Binding a DUF3168 domain-containing protein with a nanobody

How does a binder grip a surface where acidic, basic and nonpolar side chains lie close together? Polar groups give up water when they are covered, so they generally need new partners in return. This site on a DUF3168 domain-containing protein from Hyphomicrobiales poses that problem across helix, loop and strands. All structures and shifts in binding here are predictions, not measurements.

Target sequence: MSSDPSLALQAAFLHAIVDGAPAVAGRVYDTPPASAVFPYVTIGEIQVNADLADCYGGSESFVDVHVWSRAVGFPEAKRIADGIRDALHDVELTLEDHSLGLLHFRDARTLRDPDGVTNHIAMTFRALTQPA

Starting nanobody: QVQLVESGGGLVQAEGSLRLSCLVSGDIFDEASLGWYRQAPGKQREFVARITSFGSIRYADSVRGRFTISKDNSKKTLYLQMGSLQPEDTAVYYCRLSYETVYWGQGTQVTVSS

The predicted pose of the binder on its target:
Amino acid sequence: MSSDPSLALQAAFLHAIVDGAPAVAGRVYDTPPASAVFPYVTIGEIQVNADLADCYGGSESFVDVHVWSRAVGFPEAKRIADGIRDALHDVELTLEDHSLGLLHFRDARTLRDPDGVTNHIAMTFRALTQPA
Amino acid sequence: QVQLVESGGGLVQAEGSLRLSCLVSGDIFDEASLGWYRQAPGKQREFVARITSFGSIRYADSVRGRFTISKDNSKKTLYLQMGSLQPEDTAVYYCRLSYETVYWGQGTQVTVSS
């Protein structure tokens, strides 16, 4: 069994985000299709750190989540991001082959893409996990 | 050093009410996510309710509508108001605080008799 939690985290995040961001109508991707309909969410890179802290004996992971919107202004993207934060922050997610010790929202940044029309919120979550 | 001390448990009749308290020592109360978990004999510890530092609240489906989580930042105290109690709510109830790591209290027994 892999000690790398990244697949388990991605699967659990996808399920939770589908429930917590109904406005995206299940459009949660790791790689969006070329014709992706707005709004949608992507689960970006997952950085897994070797666990140097021994209080839980596992891995520390940082998971990027991106909200993409083309509504006028940022309110749509911000409401979707709030739903994602509420669905994930300090929530008990079931992970295949791993236990979740902690899951916290860390930060979000609101960006306008260079095209001038796409609103983007980049969110980061911190997860502490152990192999189960 | 962070410590969590639960109180307010006891024996209560079905359909009754109890209020649990969790006093938190330490400086991180206002910034932490706080919650209640419970463990019945022979079962795994299960989630009951959680309140975040930004005010988001979640409940387990089994307690929604009957239990209310709240906190008082000035008293550094987390509360669980439990109403319409049933025998299946019988468990040791634990306070949980998560910040950069997770802290647990020692637990308080709640027993609901029929």

Numbering is sequential along each chain, and residues are the nanobody's unless assigned to the target. Each mutant is built on and compared with the baseline, the best design so far.

Does combining R96K, E100W and V102T compromise recognition of the target? Yes, predicted recognition is badly compromised. In the baseline's CDR3, Arg96 forms a salt bridge with target Asp90, Glu100 pairs with target Arg106 and Arg126, and Val102 rests against target Leu102. The mutant has no reliable pose, but tryptophan cannot supply glutamate's charge, which may contribute.

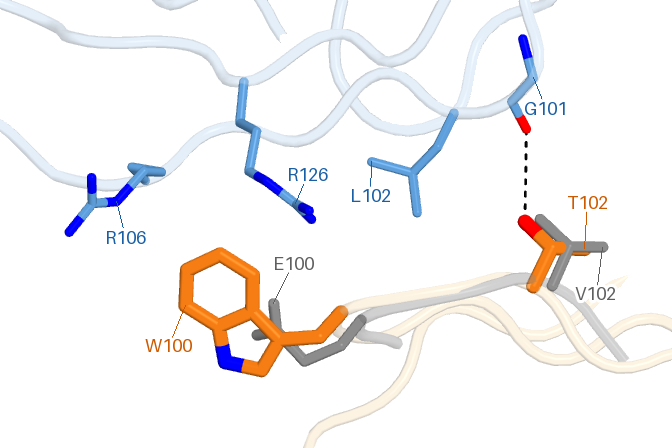
E100W and V102T near target Leu102, Arg106 and Arg126, with old side chains gray, new ones orange and target residues blue. Throughout, dashed lines are the polar contacts of just the one model drawn; some don't hold up in repeat predictions, and the text doesn't count them.

How is binding affected by F54M, R96I and T101I? Very negatively, in the prediction. The mutant gives up the CDR2 ring lying against target Arg85 and His89, along with the charge facing target Asp90, whereas Thr101 only grazed target Leu102. Its new contacts are uncertain.

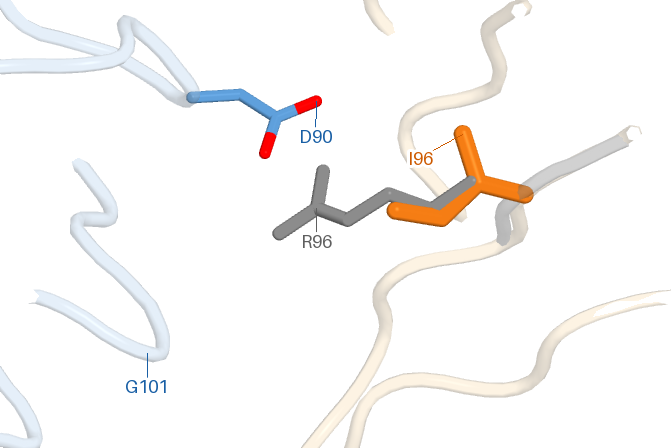
R96I overlaid on the earlier pose, beside target Asp90 and Gly101.

Would dropping the mutant with R50H and T101R mean missing a better binder? Yes, it is predicted to bind better and becomes the baseline. Arg50 hydrogen-bonded to the backbone of target His89 and Asp90; His50 bonds to that aspartate's side chain. Arg101 reaches target Asp51 for a salt bridge and touches target Leu128. These gains apparently outweigh the like charge of nearby target Arg126 and the loss of Arg96's bond to the target's Gly101 backbone.

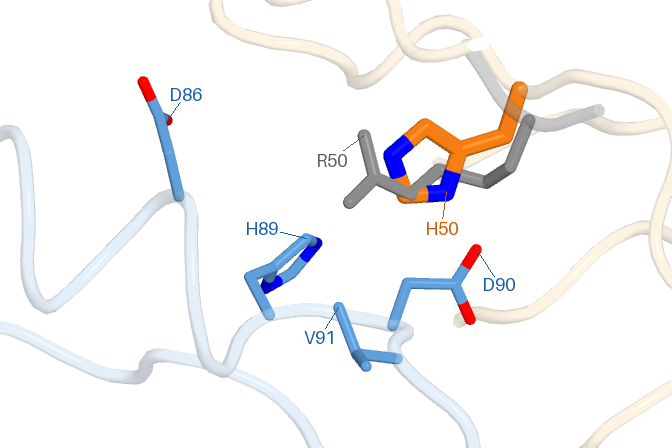
R50H among target Asp86, His89, Asp90 and Val91.

Is the combination of F54S, S98N and Y99F an upgrade over the baseline? No, it is a steep predicted downgrade, with no dependable pose. Ser98 hydrogen-bonded to target Asp90 and His104, an arrangement the longer asparagine may not fit, and Ser54 offers little packing surface. Tyr99 bonded to target His104 through its backbone, which phenylalanine could also do.

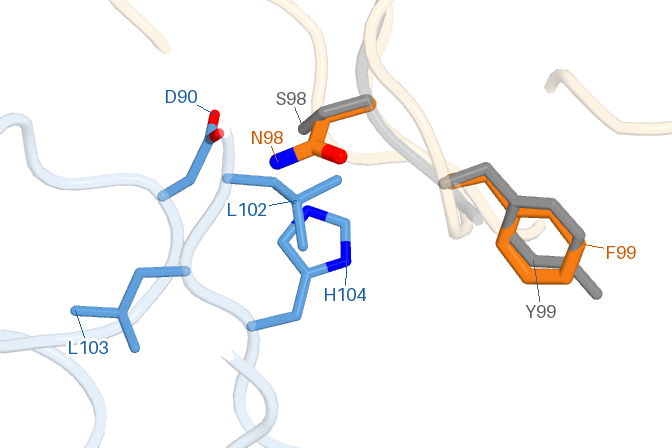
S98N and Y99F overlaid on the earlier pose, near target Asp90 and His104.

Do F54I, S56G and R58K cost anything in binding? Yes, much of the predicted binding is lost, and the mutant cannot be placed reliably. Glycine lacks the hydroxyl that Ser56 offered target Asp86, and branched isoleucine may cover target Arg85 and His89 less well than a flat ring. Arg58 had only marginal contact in this baseline.

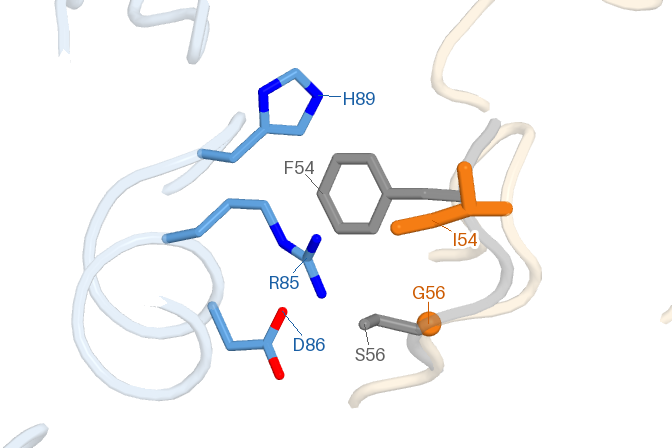
F54I and S56G overlaid on the earlier pose, near target Arg85, Asp86 and His89.

Does binding get worse or better with H50R and T52S? Much worse, the prediction says. The changes remove the histidine bonded to target Asp90 and trim a methyl group from the residue against target His89. No clear pose emerges. The starting design accommodated Arg50, so the smaller Ser52 may share the blame.

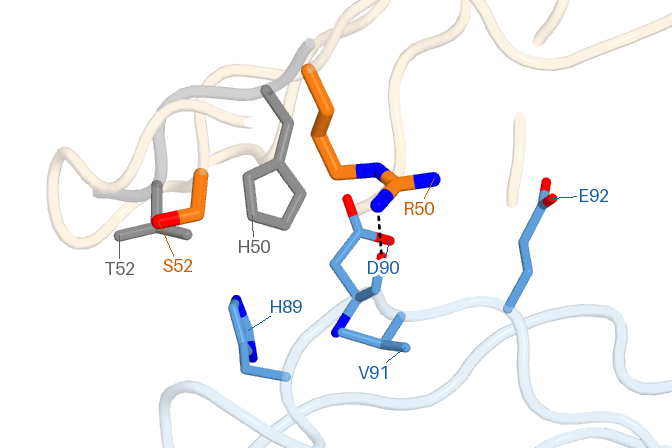
H50R and T52S beside target His89 through Glu92.

Do S33I, F54R and R101P compromise recognition? Yes, severely in the model, leaving the pose unresolved. Isoleucine cannot reproduce the hydrogen bond from CDR1's Ser33 to target His89, Arg54 would bring positive charge toward target Arg85, and proline cannot pair with target Asp51. Any of these could hurt.

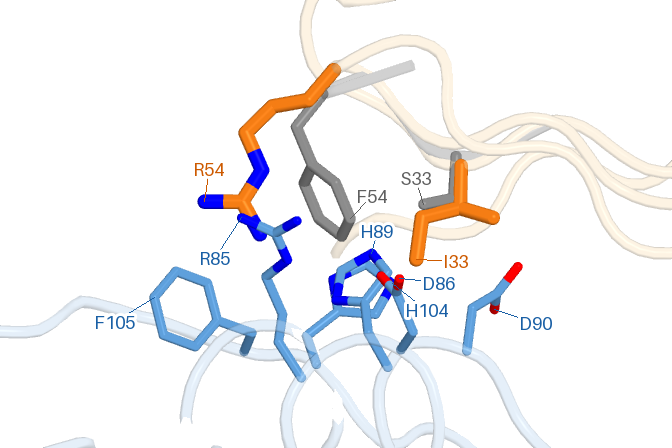
S33I and F54R overlaid on the earlier pose, near target Arg85, His89 and Asp90.

How do R96T and Y99W affect binding? Predicted binding falls sharply. With no trustworthy pose, the likeliest explanation is the missing salt bridge from Arg96 to target Asp90. Position 99 held target His104 through its backbone, though tryptophan's bulk could also interfere.

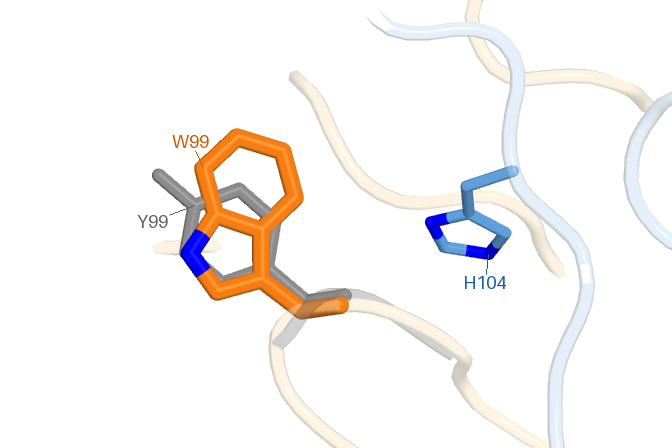
Y99W overlaid on the earlier pose, beside target His104.

Would setting aside H50R, S56N and S98A mean overlooking a better binder? No, predicted binding declines. Arg50 makes salt bridges with target Asp90 and Glu92, and contacts appear elsewhere, including Phe54 against target Phe105. However, Asn56 touches target Asp86 without the former hydrogen bond, and Ala98 loses the bonds to target Asp90 and His104. Well-placed hydroxyls may be worth more here than added charge pairs.

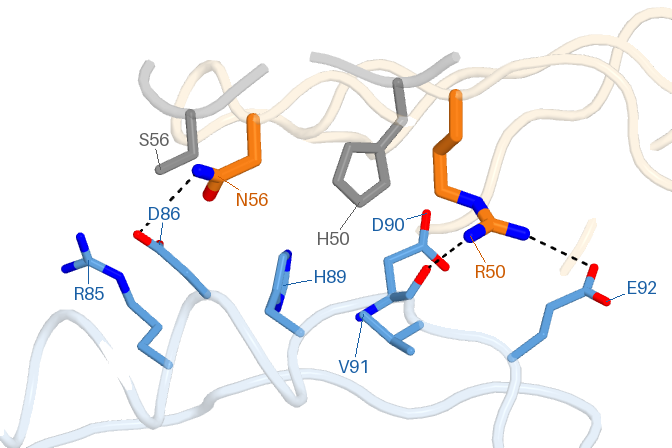
H50R and S56N near target Asp86, Asp90 and Glu92.

Are S33Y, Y99S and V102G an upgrade for binding? No, they are a predicted downgrade, and the nanobody sits differently. Position 33 leaves target His89 and Asp90 for target Gly101 and Leu128, while the backbone bond at 99 moves from target His104 to Arg126. Gly102 loses valine's packing against target Leu102. Tyrosine may be too large for Ser33's place.

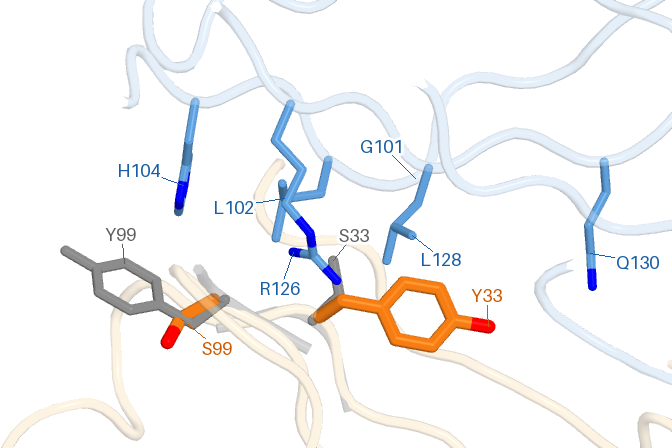
S33Y and Y99S near target Gly101, His104, Arg126 and Leu128, with the old binder overlaid on the new pose.

Is there a binding cost to F54W, S56N and Y99Q? No, predicted binding improves, and this mutant becomes the baseline. Trp54 still covers target Arg85 and His89, but also reaches target Phe105 and hydrogen-bonds to target Asp86, so its larger ring plausibly helps. Asn56 trades a hydrogen bond for packing against that aspartate, and Gln99 keeps the backbone bond to target His104. Elsewhere, Tyr37 gains a bond to target Glu92 as His50 loses its bond to target Asp90.

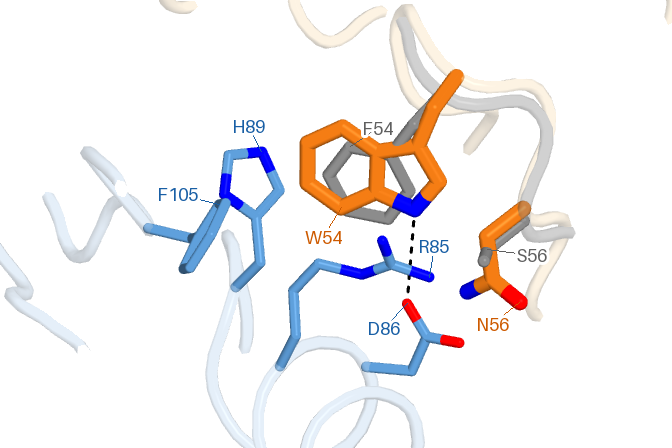
F54W and S56N among target Arg85, Asp86, His89 and Phe105.

With W54Q, R96Y and E100Y, is binding worse or better? Far worse, as computed, and no convincing complex appears. The mutant removes tryptophan's broad packing together with the charges paired with target Asp90, Arg106 and Arg126, so the damage cannot be assigned to one change.

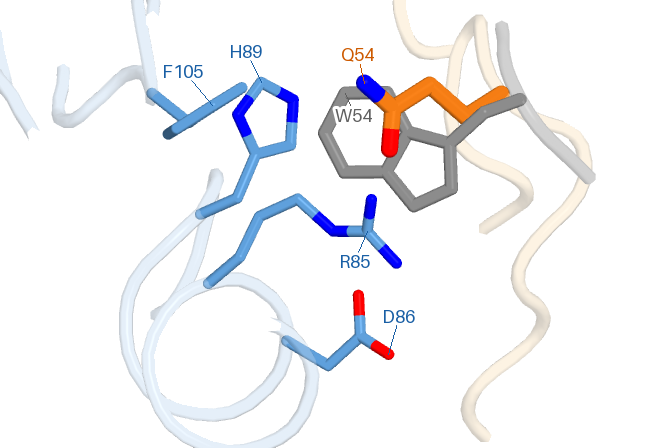
W54Q overlaid on the earlier pose, near target Arg85, His89 and Phe105.

Is recognition compromised by S33Q and E100R? Yes, modelled recognition suffers greatly. The new pose is uncertain, but Arg100 would probably repel target Arg106 and Arg126, which glutamate attracted. Glutamine may also crowd the spot where Ser33 bonded to target Asp90.

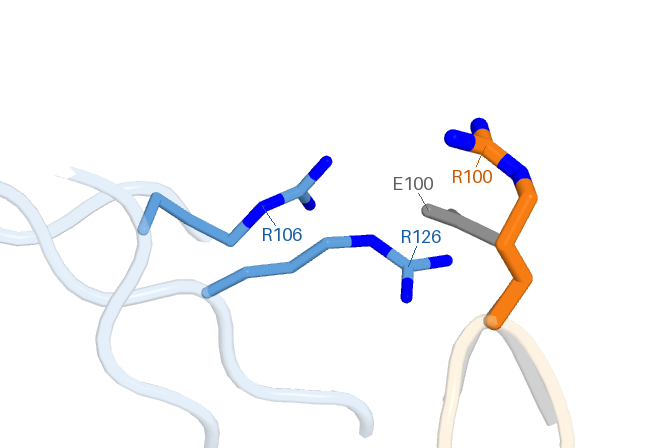
E100R overlaid on the earlier pose, beside target Arg106 and Arg126.

What do W54F and N56L do to binding? They weaken it in the prediction. Phe54 retains target Arg85 and His89 but loses target Phe105 and the bond to target Asp86, against which Leu56 now sets a nonpolar side chain. Hydrogen bonds shift or form at Ser33, His50 and Arg58, apparently without compensating.

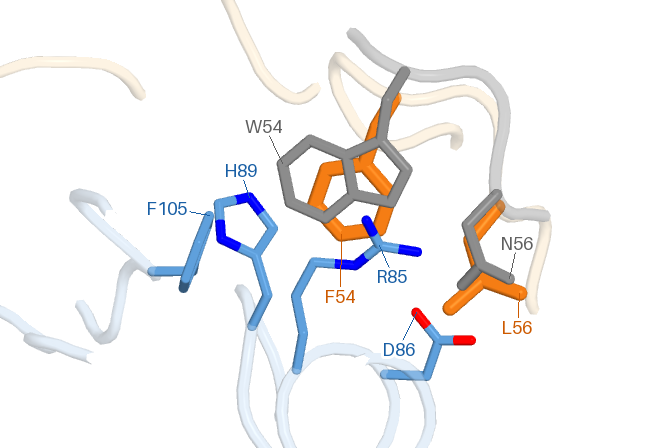
W54F and N56L among target Arg85, Asp86, His89 and Phe105.

Would discarding W54Y, S98G and R101A sacrifice a better binder? No, predicted binding drops steeply, with no settled pose. Arg101 had no consistent target contact in this baseline, so suspicion falls more on the smaller ring at 54 and the loss of Ser98's bonds to target Asp90 and His104.

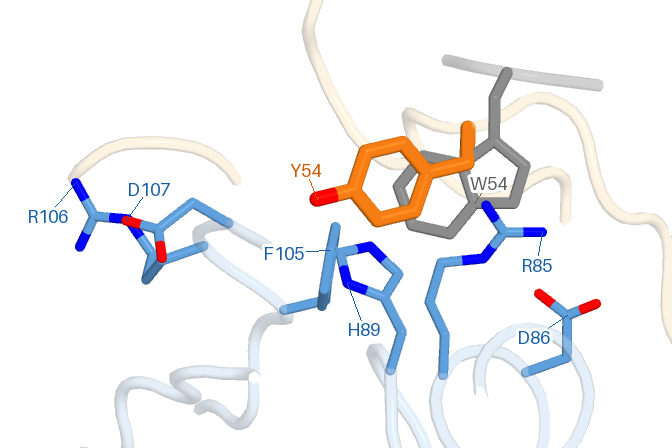
W54Y overlaid on the earlier pose, near target Arg85, His89 and Phe105.

Do E31S, T52V and S53E upgrade the baseline? Yes, they are a predicted upgrade and are carried forward. Glu53 adds a hydrogen bond to target His89 while Val52 keeps packing against it, plausibly suiting a ring with polar edges and a flat face. Position 31 makes no lasting contact before or after. His50, Arg96 and Arg101 regain their links to target Asp90, Gly101 and Asp51, respectively, although Trp54's bond and Asn56's packing with target Asp86 disappear.

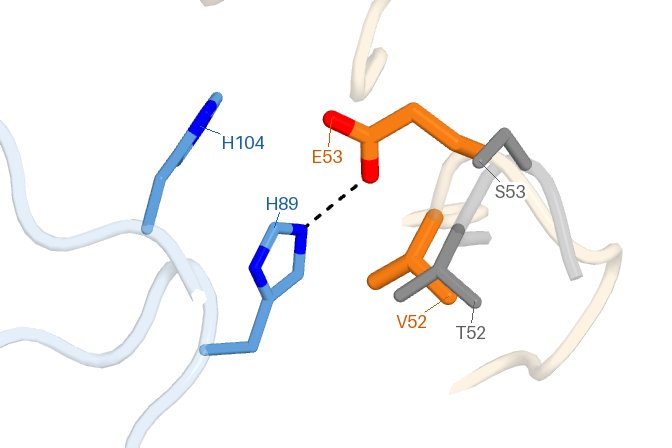
T52V and S53E near target His89 and His104.

Do the reversions H50R, E53S and W54F cost any binding? Yes, the predicted loss is large. Ser53 lets go of target His89, and Phe54 no longer reaches target Phe105. Arg50 forms a salt bridge with target Asp90, and Asn56 and Arg58 bond to target Asp86, but these seem to be poor substitutes.

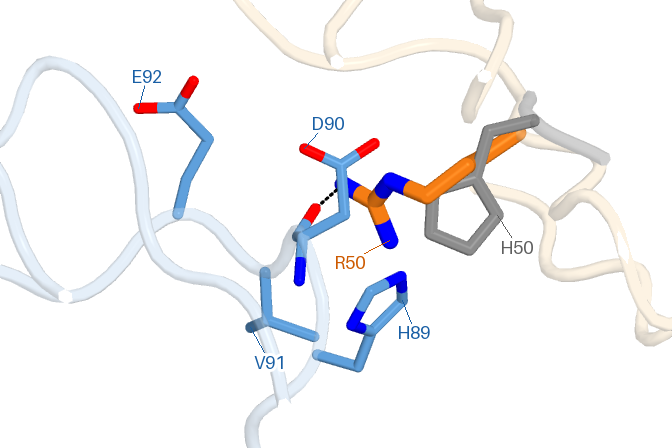
H50R beside target His89 through Glu92.

Is binding better or worse with W54Y and S98D? Much worse, by prediction, and the binding arrangement is unclear. Asp98 would put a negative charge beside target Asp90, where serine made a hydrogen bond, and tyrosine may not match tryptophan's reach to target Phe105.

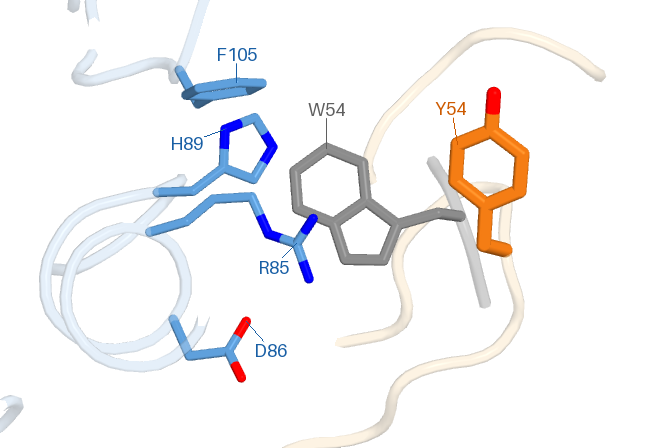
W54Y overlaid on the earlier pose, among target Arg85, Asp86, His89 and Phe105.

The best design carries E31S, R50H, T52V, S53E, F54W, S56N, Y99Q and T101R. It is predicted to bind far better than the starting nanobody, with a confidently modelled interface.

Final sequence: QVQLVESGGGLVQAEGSLRLSCLVSGDIFDSASLGWYRQAPGKQREFVAHIVEWGNIRYADSVRGRFTISKDNSKKTLYLQMGSLQPEDTAVYYCRLSQERVYWGQGTQVTVSS

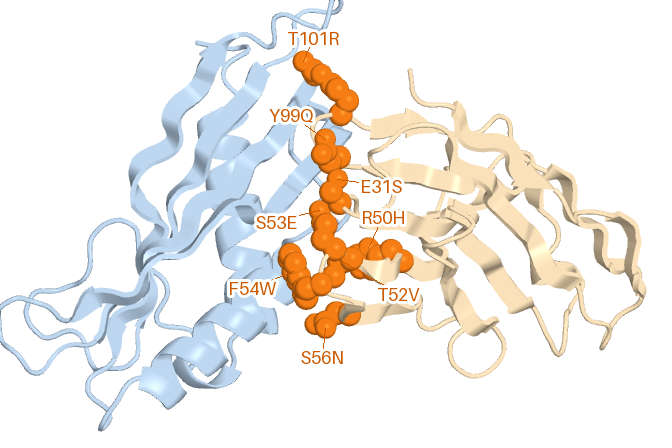
The final complex, with the target pale blue, the nanobody pale orange and side chains that differ from the start as orange spheres.

What does this target want? Changes always came in groups, so single-position preferences are inferences. The predictions favor surrounding target Asp90 with small hydroxyl side chains at 33 and 98, histidine at 50 and arginine at 96, while Tyr37 bonds to target Glu92. Around target His89, they favor compact packing at 52, a hydrogen-bonding glutamate at 53 and a tryptophan at 54 that also spans target Arg85 and Phe105.

Along the strands, they favor an acid at 100 for target Arg106 and Arg126, and valine at 102 for target Leu102, with Arg101 able to reach target Asp51. Position 99 works through its backbone and accepts tyrosine or glutamine. The predictions argue against replacing Arg96, Ser98 or Glu100, enlarging Ser33, shrinking the ring at 54, or restoring Arg50 merely to gain a salt bridge.